Nanobody substitutions against a HEPN domain-containing protein

The target was a HEPN domain-containing protein from Candidatus Aenigmatarchaeota archaeon.

Target sequence: MEVKKQLEICYLNYKKWKEKALSSADWSIKKALERAFFWLEIHSAIYAIGLLEIRAKTKEEKLQLLEAKKKIIEKLTEYEKTLAEELDS

Starting nanobody, numbered sequentially along the chain: QVQLQESGGGLVQAGGSLRLSCAASGSDEDIFKKGWYRQAPGKEREFVATIGLLGSTDYADSVKGRFTISRDNAKNTVYLQMNSLKPEDTAVYYCAVLALSGGSYSPSLKYWGQGTQVTVSS

Predicted starting complex, target first:
Amino acid sequence: MEVKKQLEICYLNYKKWKEKALSSADWSIKKALERAFFWLEIHSAIYAIGLLEIRAKTKEEKLQLLEAKKKIIEKLTEYEKTLAEELDS
Amino acid sequence: QVQLQESGGGLVQAGGSLRLSCAASGSDEDIFKKGWYRQAPGKEREFVATIGLLGSTDYADSVKGRFTISRDNAKNTVYLQMNSLKPEDTAVYYCAVLALSGGSYSPSLKYWGQGTQVTVSS
Repeated sequence: MEVKKQLEICYLNYKKWKEKALSSADWSIKKALERAFFWLEIHSAIYAIGLLEIRAKTKEEKLQLLEAKKKIIEKLTEYEKTLAEELDS
Repeated sequence: QVQLQESGGGLVQAGGSLRLSCAASGSDEDIFKKGWYRQAPGKEREFVATIGLLGSTDYADSVKGRFTISRDNAKNTVYLQMNSLKPEDTAVYYCAVLALSGGSYSPSLKYWGQGTQVTVSS
């Protein structure tokens, strides 16, 4: 349930930024593409976590799952910091 | 620059419901953690609810089970559905963009709205 909703959010944000990149002036295109790529990357990572949660049985597999979740949190935190800096500039 | 506009407040009888809206303009609001705060007369502003980039939600204990925060990224709008309202919920409700920091839900970010009054009569 939570993974499915998270995947939908990532896809909608990816679509939004992809469309903005296609309609944007030159100075904003790179930024919009970077945001689209970010959401596509998060979508892929969450999808992989969903598969691992179903199948993880060994200690190694469970550690991989925890590491992947930590990495997503780190990426989201970094993304939010970047956006906050844009608002202050 | 980001501008936030709250709406949907009003007078309602205890047990009733209201839905607050927070519309954003001037920038893309779907990229920030957003939340609702409230301030009753003579009290400090207190946390109500937040919603993160991936839709994860958090609530103050006093509103859990009665209030639901949600968002519509296509409309750049965040909602607070308030059910089973009590006189204690009477306050000015504020929408804010929040910094993600360890344990802090303070609206220390420079973007927040003007507030909308919610009054719950007994």

All structures and binding outcomes came from computed predictions of the interface, not from measurements.

1. Gly55Arg changed CDR2 of the starting nanobody, which had no reliably modelled position on the target. The variant ranked lower. Its placement was also uncertain, so no contact could explain the result.

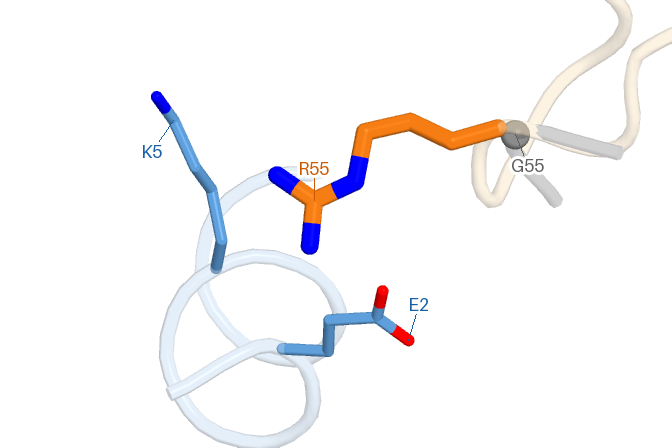
Gly55Arg with target Glu2 and Lys5, showing the old side chain in gray, the new one in orange and target residues in blue. Here and below, any dashes link polar atoms that lie close in one sampled model; the text counts only contacts that most of the models share.

2. Lys33Gly/Lys110Asn removed positive charges from CDR1 and CDR3, where neither lysine had an identifiable partner. Predicted affinity was lower than that of the starting design. The binding mode remained unresolved, leaving the cause unknown.

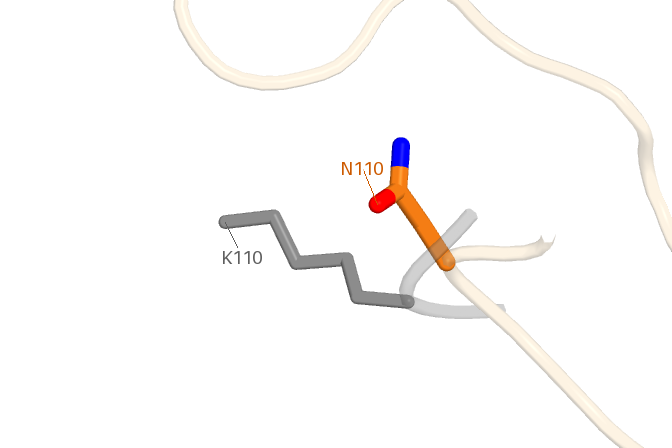
Lys110Asn, with no target residue near enough to draw.

3. Glu29Asp/Phe32Leu/Lys33Arg altered three CDR1 residues without established contacts. The combination was computed to be favorable and became the best design so far. A defined interface appeared: Asp29 lay against target Trp17, Leu32 met target Leu83 and Leu87, and Arg33 formed a salt bridge with target Glu80. Nonpolar packing beside a charge pair plausibly anchored the loop, though the individual contributions were not separated.

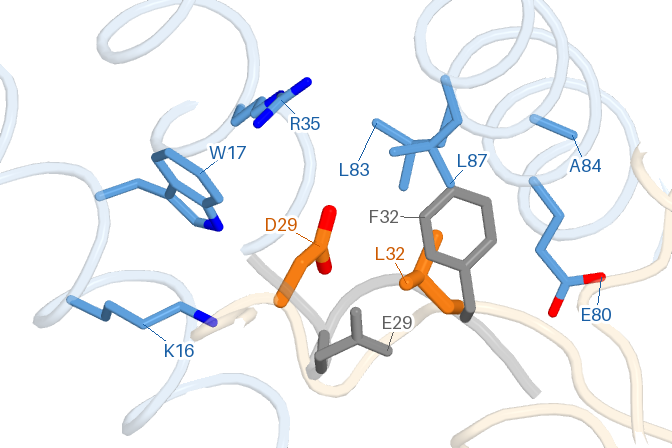
Phe32Leu and Glu29Asp among target residues including Trp17, Leu83 and Leu87.

4. Ala99Thr/Leu100Tyr changed CDR3, where Ala99 grazed target Glu80, Lys81 and Ala84, and Leu100 rested on target Thr77. The variant ranked higher and was carried forward. Thr99 packed against Ala84, Tyr100 reached both Thr77 and Lys81, and binder Tyr105 gained packing and a hydrogen bond with Glu80. Fuller coverage of this target helix may have accounted for the gain.

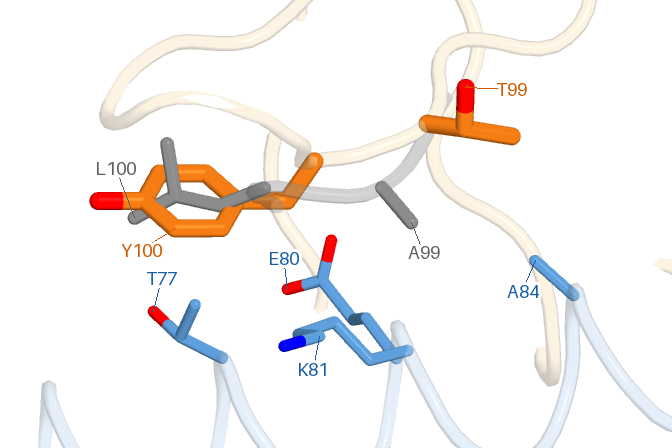
Leu100Tyr and Ala99Thr with target Thr77, Glu80, Lys81 and Ala84.

5. Tyr105Trp/Tyr111Ile replaced two CDR3 tyrosines. Tyr105 lay against target Glu80 and hydrogen-bonded to it, while Tyr111 packed on target Leu87 and hydrogen-bonded to its backbone. Predicted affinity was far lower. The nanobody could no longer be placed reliably, perhaps because neither replacement had a hydroxyl to preserve those bonds.

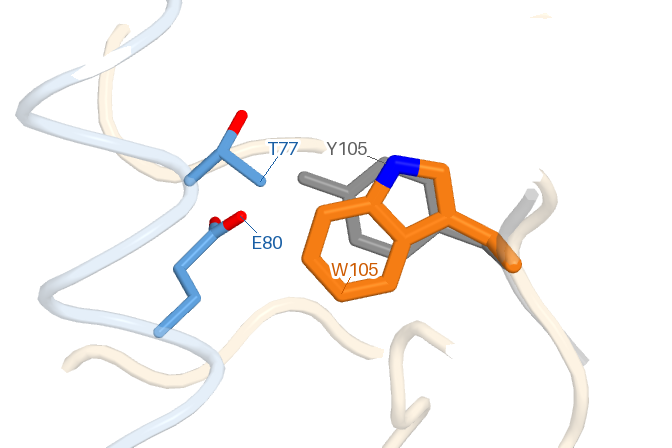
Tyr105Trp with target Thr77 and Glu80.

6. Asp30Phe/Ile31Gly/Leu54Tyr spanned CDR1 and CDR2. Asp30 had a salt bridge with target Lys16, Ile31 contacted target Trp17 and Leu83, and Leu54 sat against target Ile9, Ile46 and Leu76. The set was computed to be unfavorable. The nanobody shifted, with Phe30 on target Asn13 and Lys16, Gly31 making little contact, and Tyr54 on target Ile73 and Leu76. New contacts from binder Leu53 and Thr99 apparently did not offset the lost charge pair and aliphatic packing.

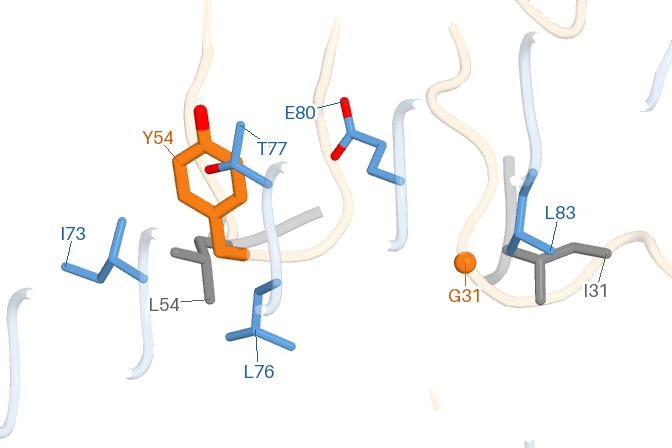
Leu54Tyr and Ile31Gly with target Ile73, Leu76, Thr77, Glu80 and Leu83.

7. Asp28Glu/Leu98Gly/Tyr100Arg changed CDR1 and CDR3. Asp28 lay on target Trp17 and paired with target Lys20, Leu98 had no persistent contact, and Tyr100 covered target Thr77 and Lys81. This variant ranked higher, becoming the best design so far. Glu28 and Gly98 made no lasting contact, Arg100 only brushed the target, and binder Tyr105 lost its hydrogen bond. Binder Asp30 now packed on target Arg35, though close to the like-charged Glu86, and binder Arg33 gained packing on target Glu80. Better seating of CDR1 was a possible explanation.

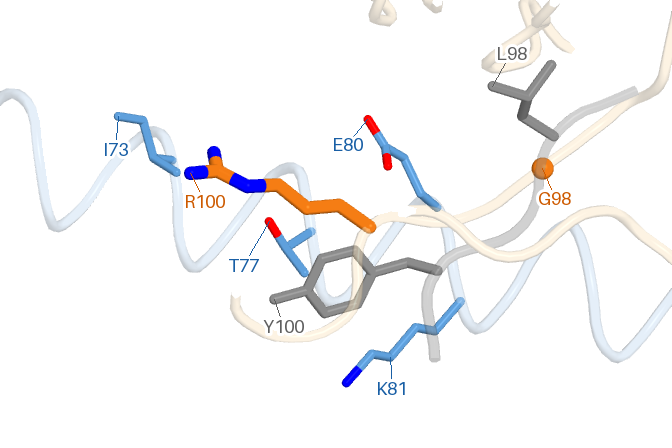
Tyr100Arg and Leu98Gly with target Ile73, Thr77, Glu80 and Lys81.

8. Ser106Glu added a negative charge at a CDR3 position with no consistent target contact. Predicted affinity was higher, and the substitution was kept. Glu106 also stayed off the target, so contacts did not explain the gain.

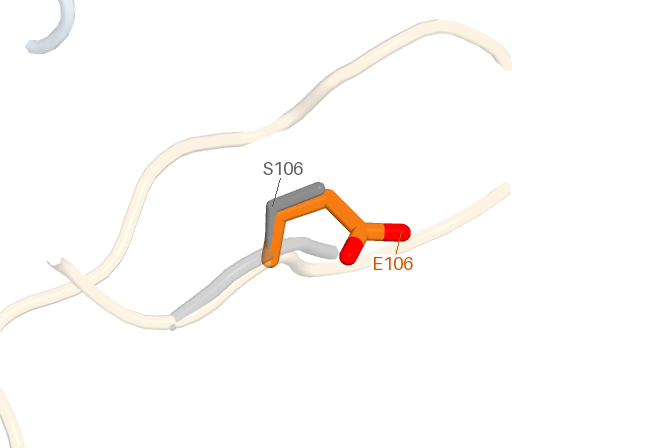
Ser106Glu, with no target residue close enough to show.

9. Asp30Ile/Leu53Ser/Leu109Arg affected all three CDRs. Asp30 had a salt bridge with target Arg35 and packed on Trp17 and Leu83. Leu53 contacted target Trp39, Leu76, Tyr79 and Glu80, and Leu109 lay against target Asp88 with a backbone hydrogen bond. The variant ranked far lower. Ile30 and Arg109 scarcely reached the target, and Ser53 hydrogen-bonded to Glu80 but lost the leucine's packing. The new bonds probably could not compensate for losses at three sites.

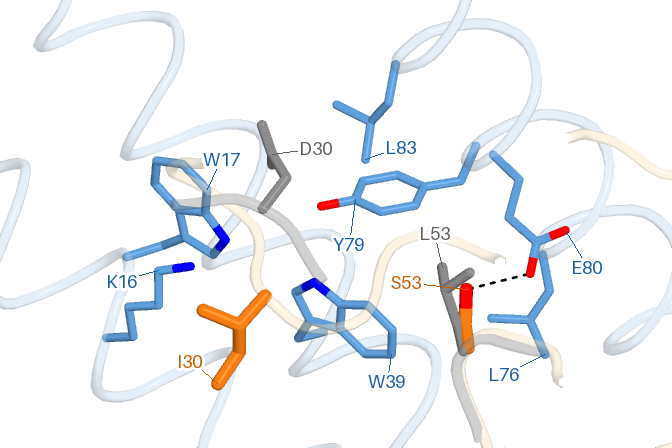
Leu53Ser and Asp30Ile with target residues including Trp17, Trp39, Leu76, Tyr79 and Glu80.

10. Leu53Ile/Thr99Asp replaced the CDR2 leucine beside target Trp39 and Tyr79 and a CDR3 threonine that skimmed target Glu80, Lys81 and Ala84. The pair was computed to be strongly unfavorable. Ile53 kept Trp39 and Leu76 and reached Ile9 but lost Tyr79 and Glu80, while Asp99 made no stable contact. CDR1 packing also diminished. Altered branching at position 53 or repulsion between Asp99 and Glu80 could have been responsible.

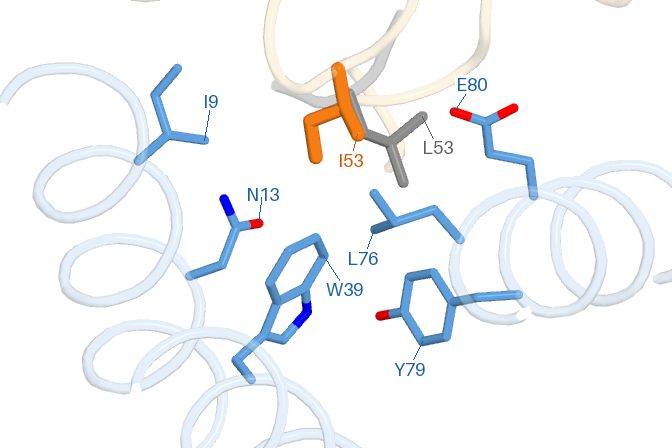
Leu53Ile with target Ile9, Trp39, Leu76, Tyr79 and Glu80.

11. Asp30Glu/Thr99Ala lengthened the CDR1 acid paired with target Arg35 and shortened the CDR3 residue lightly touching target Ala84. Predicted affinity was much lower. Glu30 kept the salt bridge and packing and added a hydrogen bond to target Tyr79, and Ala99 made the same slight contacts as threonine. Binder Leu53 lost target Leu76, but the contacts did not clearly explain so large a drop.

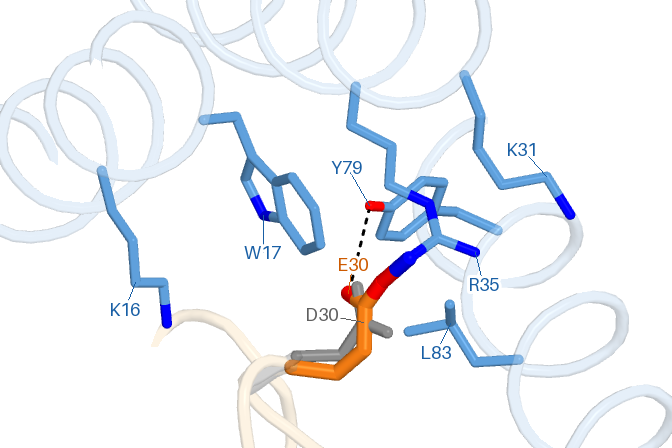
Asp30Glu with target residues including Trp17, Arg35, Tyr79 and Leu83.

12. Leu54Trp enlarged the CDR2 residue resting on target Ile9 and Leu76. It ranked far below the best design so far. Trp54 contacted target Gln6, Ile46 and Leu76, while binder Asp29 lost its backbone hydrogen bond to target Lys16 and its salt bridge with Lys20. Despite some new contacts elsewhere, the bulky ring probably displaced the nanobody enough to disturb CDR1.

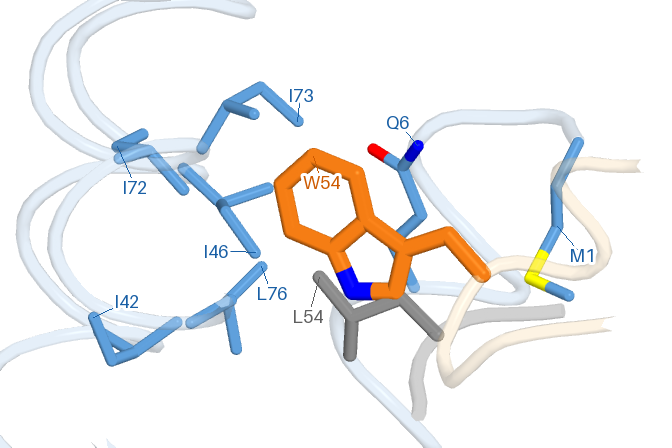
Leu54Trp with target residues including Gln6, Ile42, Ile46 and Leu76.

13. Leu54Val/Val97Ile shortened the same CDR2 leucine and enlarged the CDR3 valine lying against target Leu87. The computed effect was strongly unfavorable. Ile97 still met Leu87, whereas Val54 kept target Leu76 but exchanged Ile9 for Trp39. Binder Asp30 and Ile31 lost packing on target Arg35 and Trp39, respectively. With the tyrosine and tryptophan variants, this suggested a preference for leucine's size at position 54, although Ile97 may have contributed.

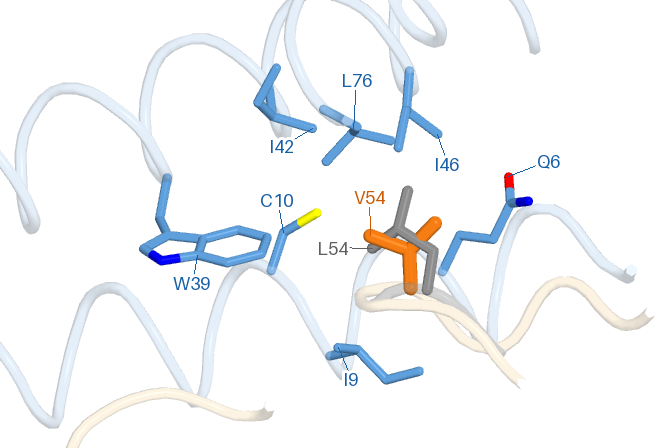
Leu54Val with target residues including Ile9, Trp39, Ile46 and Leu76.

14. Arg33Tyr replaced the CDR1 arginine that packed and formed a salt bridge with target Glu80. Predicted affinity was far lower. Tyr33 found no steady partner, and although binder Leu32 reached Glu80, Asp29 lost its hydrogen bond to target Lys16 and Asp30 its salt bridge with target Arg35. The arginine therefore seemed to help position the whole loop.

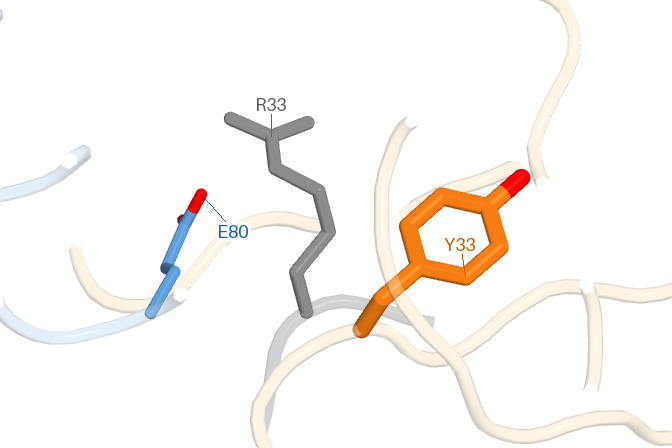
Arg33Tyr with target Glu80.

15. Asp30Phe/Arg33Tyr/Arg100Tyr put aromatic rings in place of the CDR1 partners of target Arg35 and Glu80 and a CDR3 arginine at the fringe of target Thr77. The variant ranked far lower. No dependable binding mode remained, probably reflecting the removal of two salt bridges, since Tyr100 had been tolerated earlier.

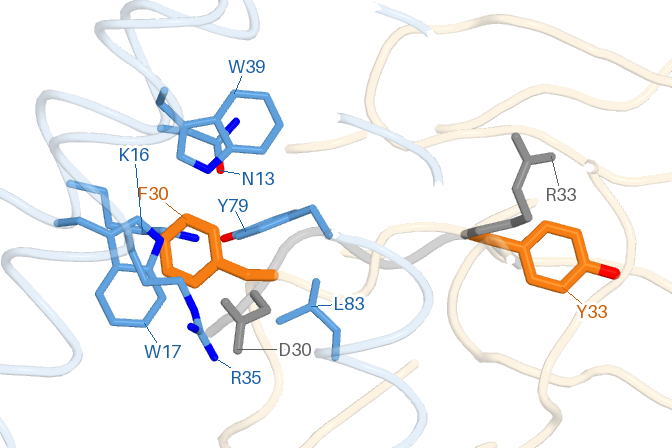
Asp30Phe and Arg33Tyr laid onto the earlier design's pose, with target residues including Trp17, Arg35 and Leu83.

16. Ile31Val removed one carbon from the CDR1 side chain lying against target Trp39. This was computed to be highly unfavorable. Val31 lost Trp39 and only grazed target Asn13, Lys16 and Leu83, and binder Asp30 no longer packed on target Arg35. As with glycine earlier, the side chain appeared too short to maintain the nonpolar contact.

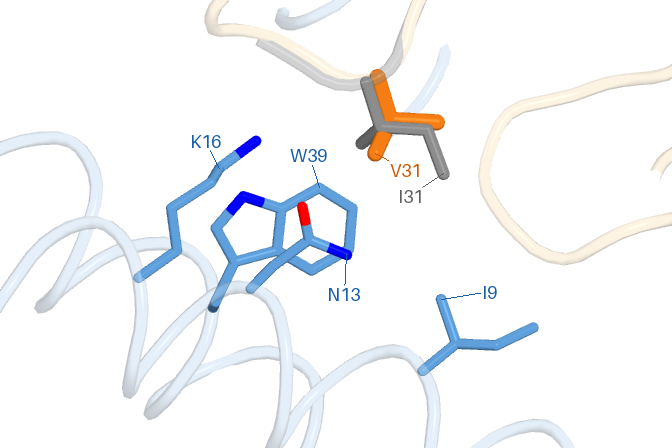
Ile31Val with target Ile9, Asn13, Lys16 and Trp39.

17. Ser108Lys/Lys110Arg changed CDR3 near target Asp88, which Ser108 touched lightly and Lys110 held through packing and hydrogen bonds involving both backbones. The variant ranked much lower. Both new residues merely brushed Asp88. The CDR1 acids also changed partners, with Asp29 leaving target Lys20 for Arg35 and Asp30 pairing with target Lys16. Close fit at Asp88 seemed to matter more than added positive charge.

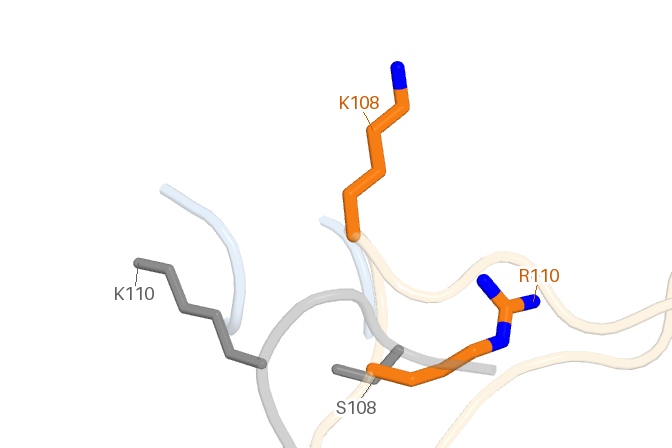
Lys110Arg and Ser108Lys, with no target residue within drawing range.

18. Asp30Phe/Arg33Leu made the CDR1 partners of target Arg35 and Glu80 nonpolar. Predicted affinity was far lower. Phe30 had no lasting contact, Leu33 hardly touched Glu80, and binder Asp29 lost target Lys16 and Lys20 while gaining Leu83. Hydrophobic side chains apparently could not stand in for the charge pairs.

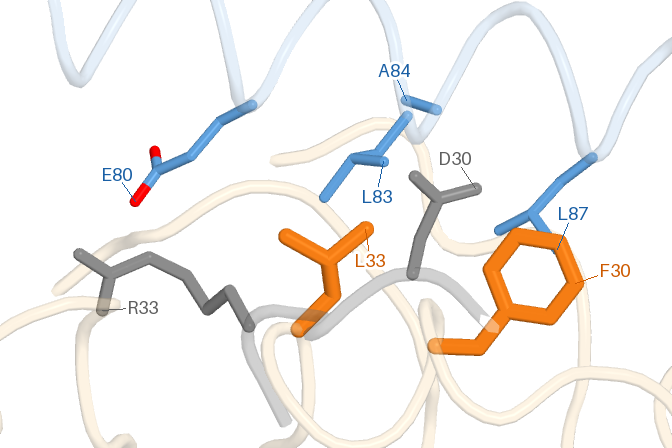
Asp30Phe and Arg33Leu with target Glu80, Leu83, Ala84 and Leu87.

The best design overall was variant 8, carrying Asp28Glu/Glu29Asp/Phe32Leu/Lys33Arg/Leu98Gly/Ala99Thr/Leu100Arg/Ser106Glu. It ranked far higher than the starting nanobody, and its interface was predicted with confidence.

Final sequence: QVQLQESGGGLVQAGGSLRLSCAASGSEDDILRKGWYRQAPGKEREFVATIGLLGSTDYADSVKGRFTISRDNAKNTVYLQMNSLKPEDTAVYYCAVGTRSGGSYEPSLKYWGQGTQVTVSS

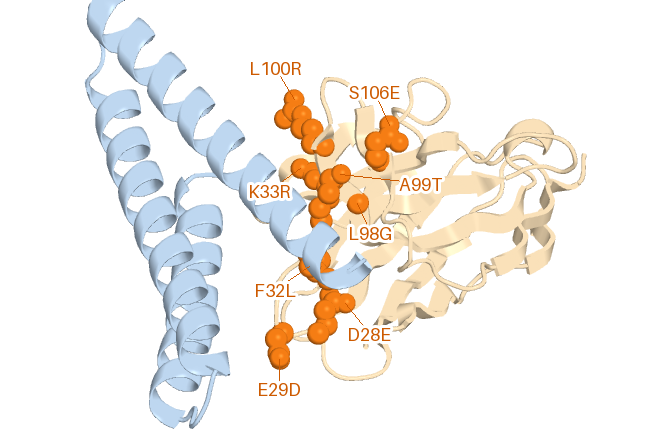
The final complex, with the target in pale blue, the nanobody in pale orange and side chains differing from the start as orange spheres.

Against this largely helical surface, the predictions favored charge pairs around a closely fitted nonpolar patch. In CDR1, this meant short acids at positions 29 and 30, facing target Lys20 and Arg35 and packing on Trp17, and arginine at 33 for target Glu80. The nonpolar contacts came from medium-sized aliphatic side chains: binder Ile31 on target Trp39, Leu32 on Leu83 and Leu87, Leu53 on Trp39, Leu76 and Tyr79, and Leu54 on Ile9 and Leu76. In CDR3, Val97 and Tyr111 covered target Leu87, with the tyrosine also bonding to its backbone, while Leu109 and Lys110 held target Asp88 through packing and backbone hydrogen bonds.

The predictions disfavored tyrosine at 33, a shorter side chain at 31 and tryptophan at 54, each tested alone. Combined substitutions also argued against uncharged residues at 30, changes in size or branching at 53 and 54, and replacement of residues 109 to 111. New local contacts were not enough when the CDR1 salt bridges and neighboring packing were disturbed.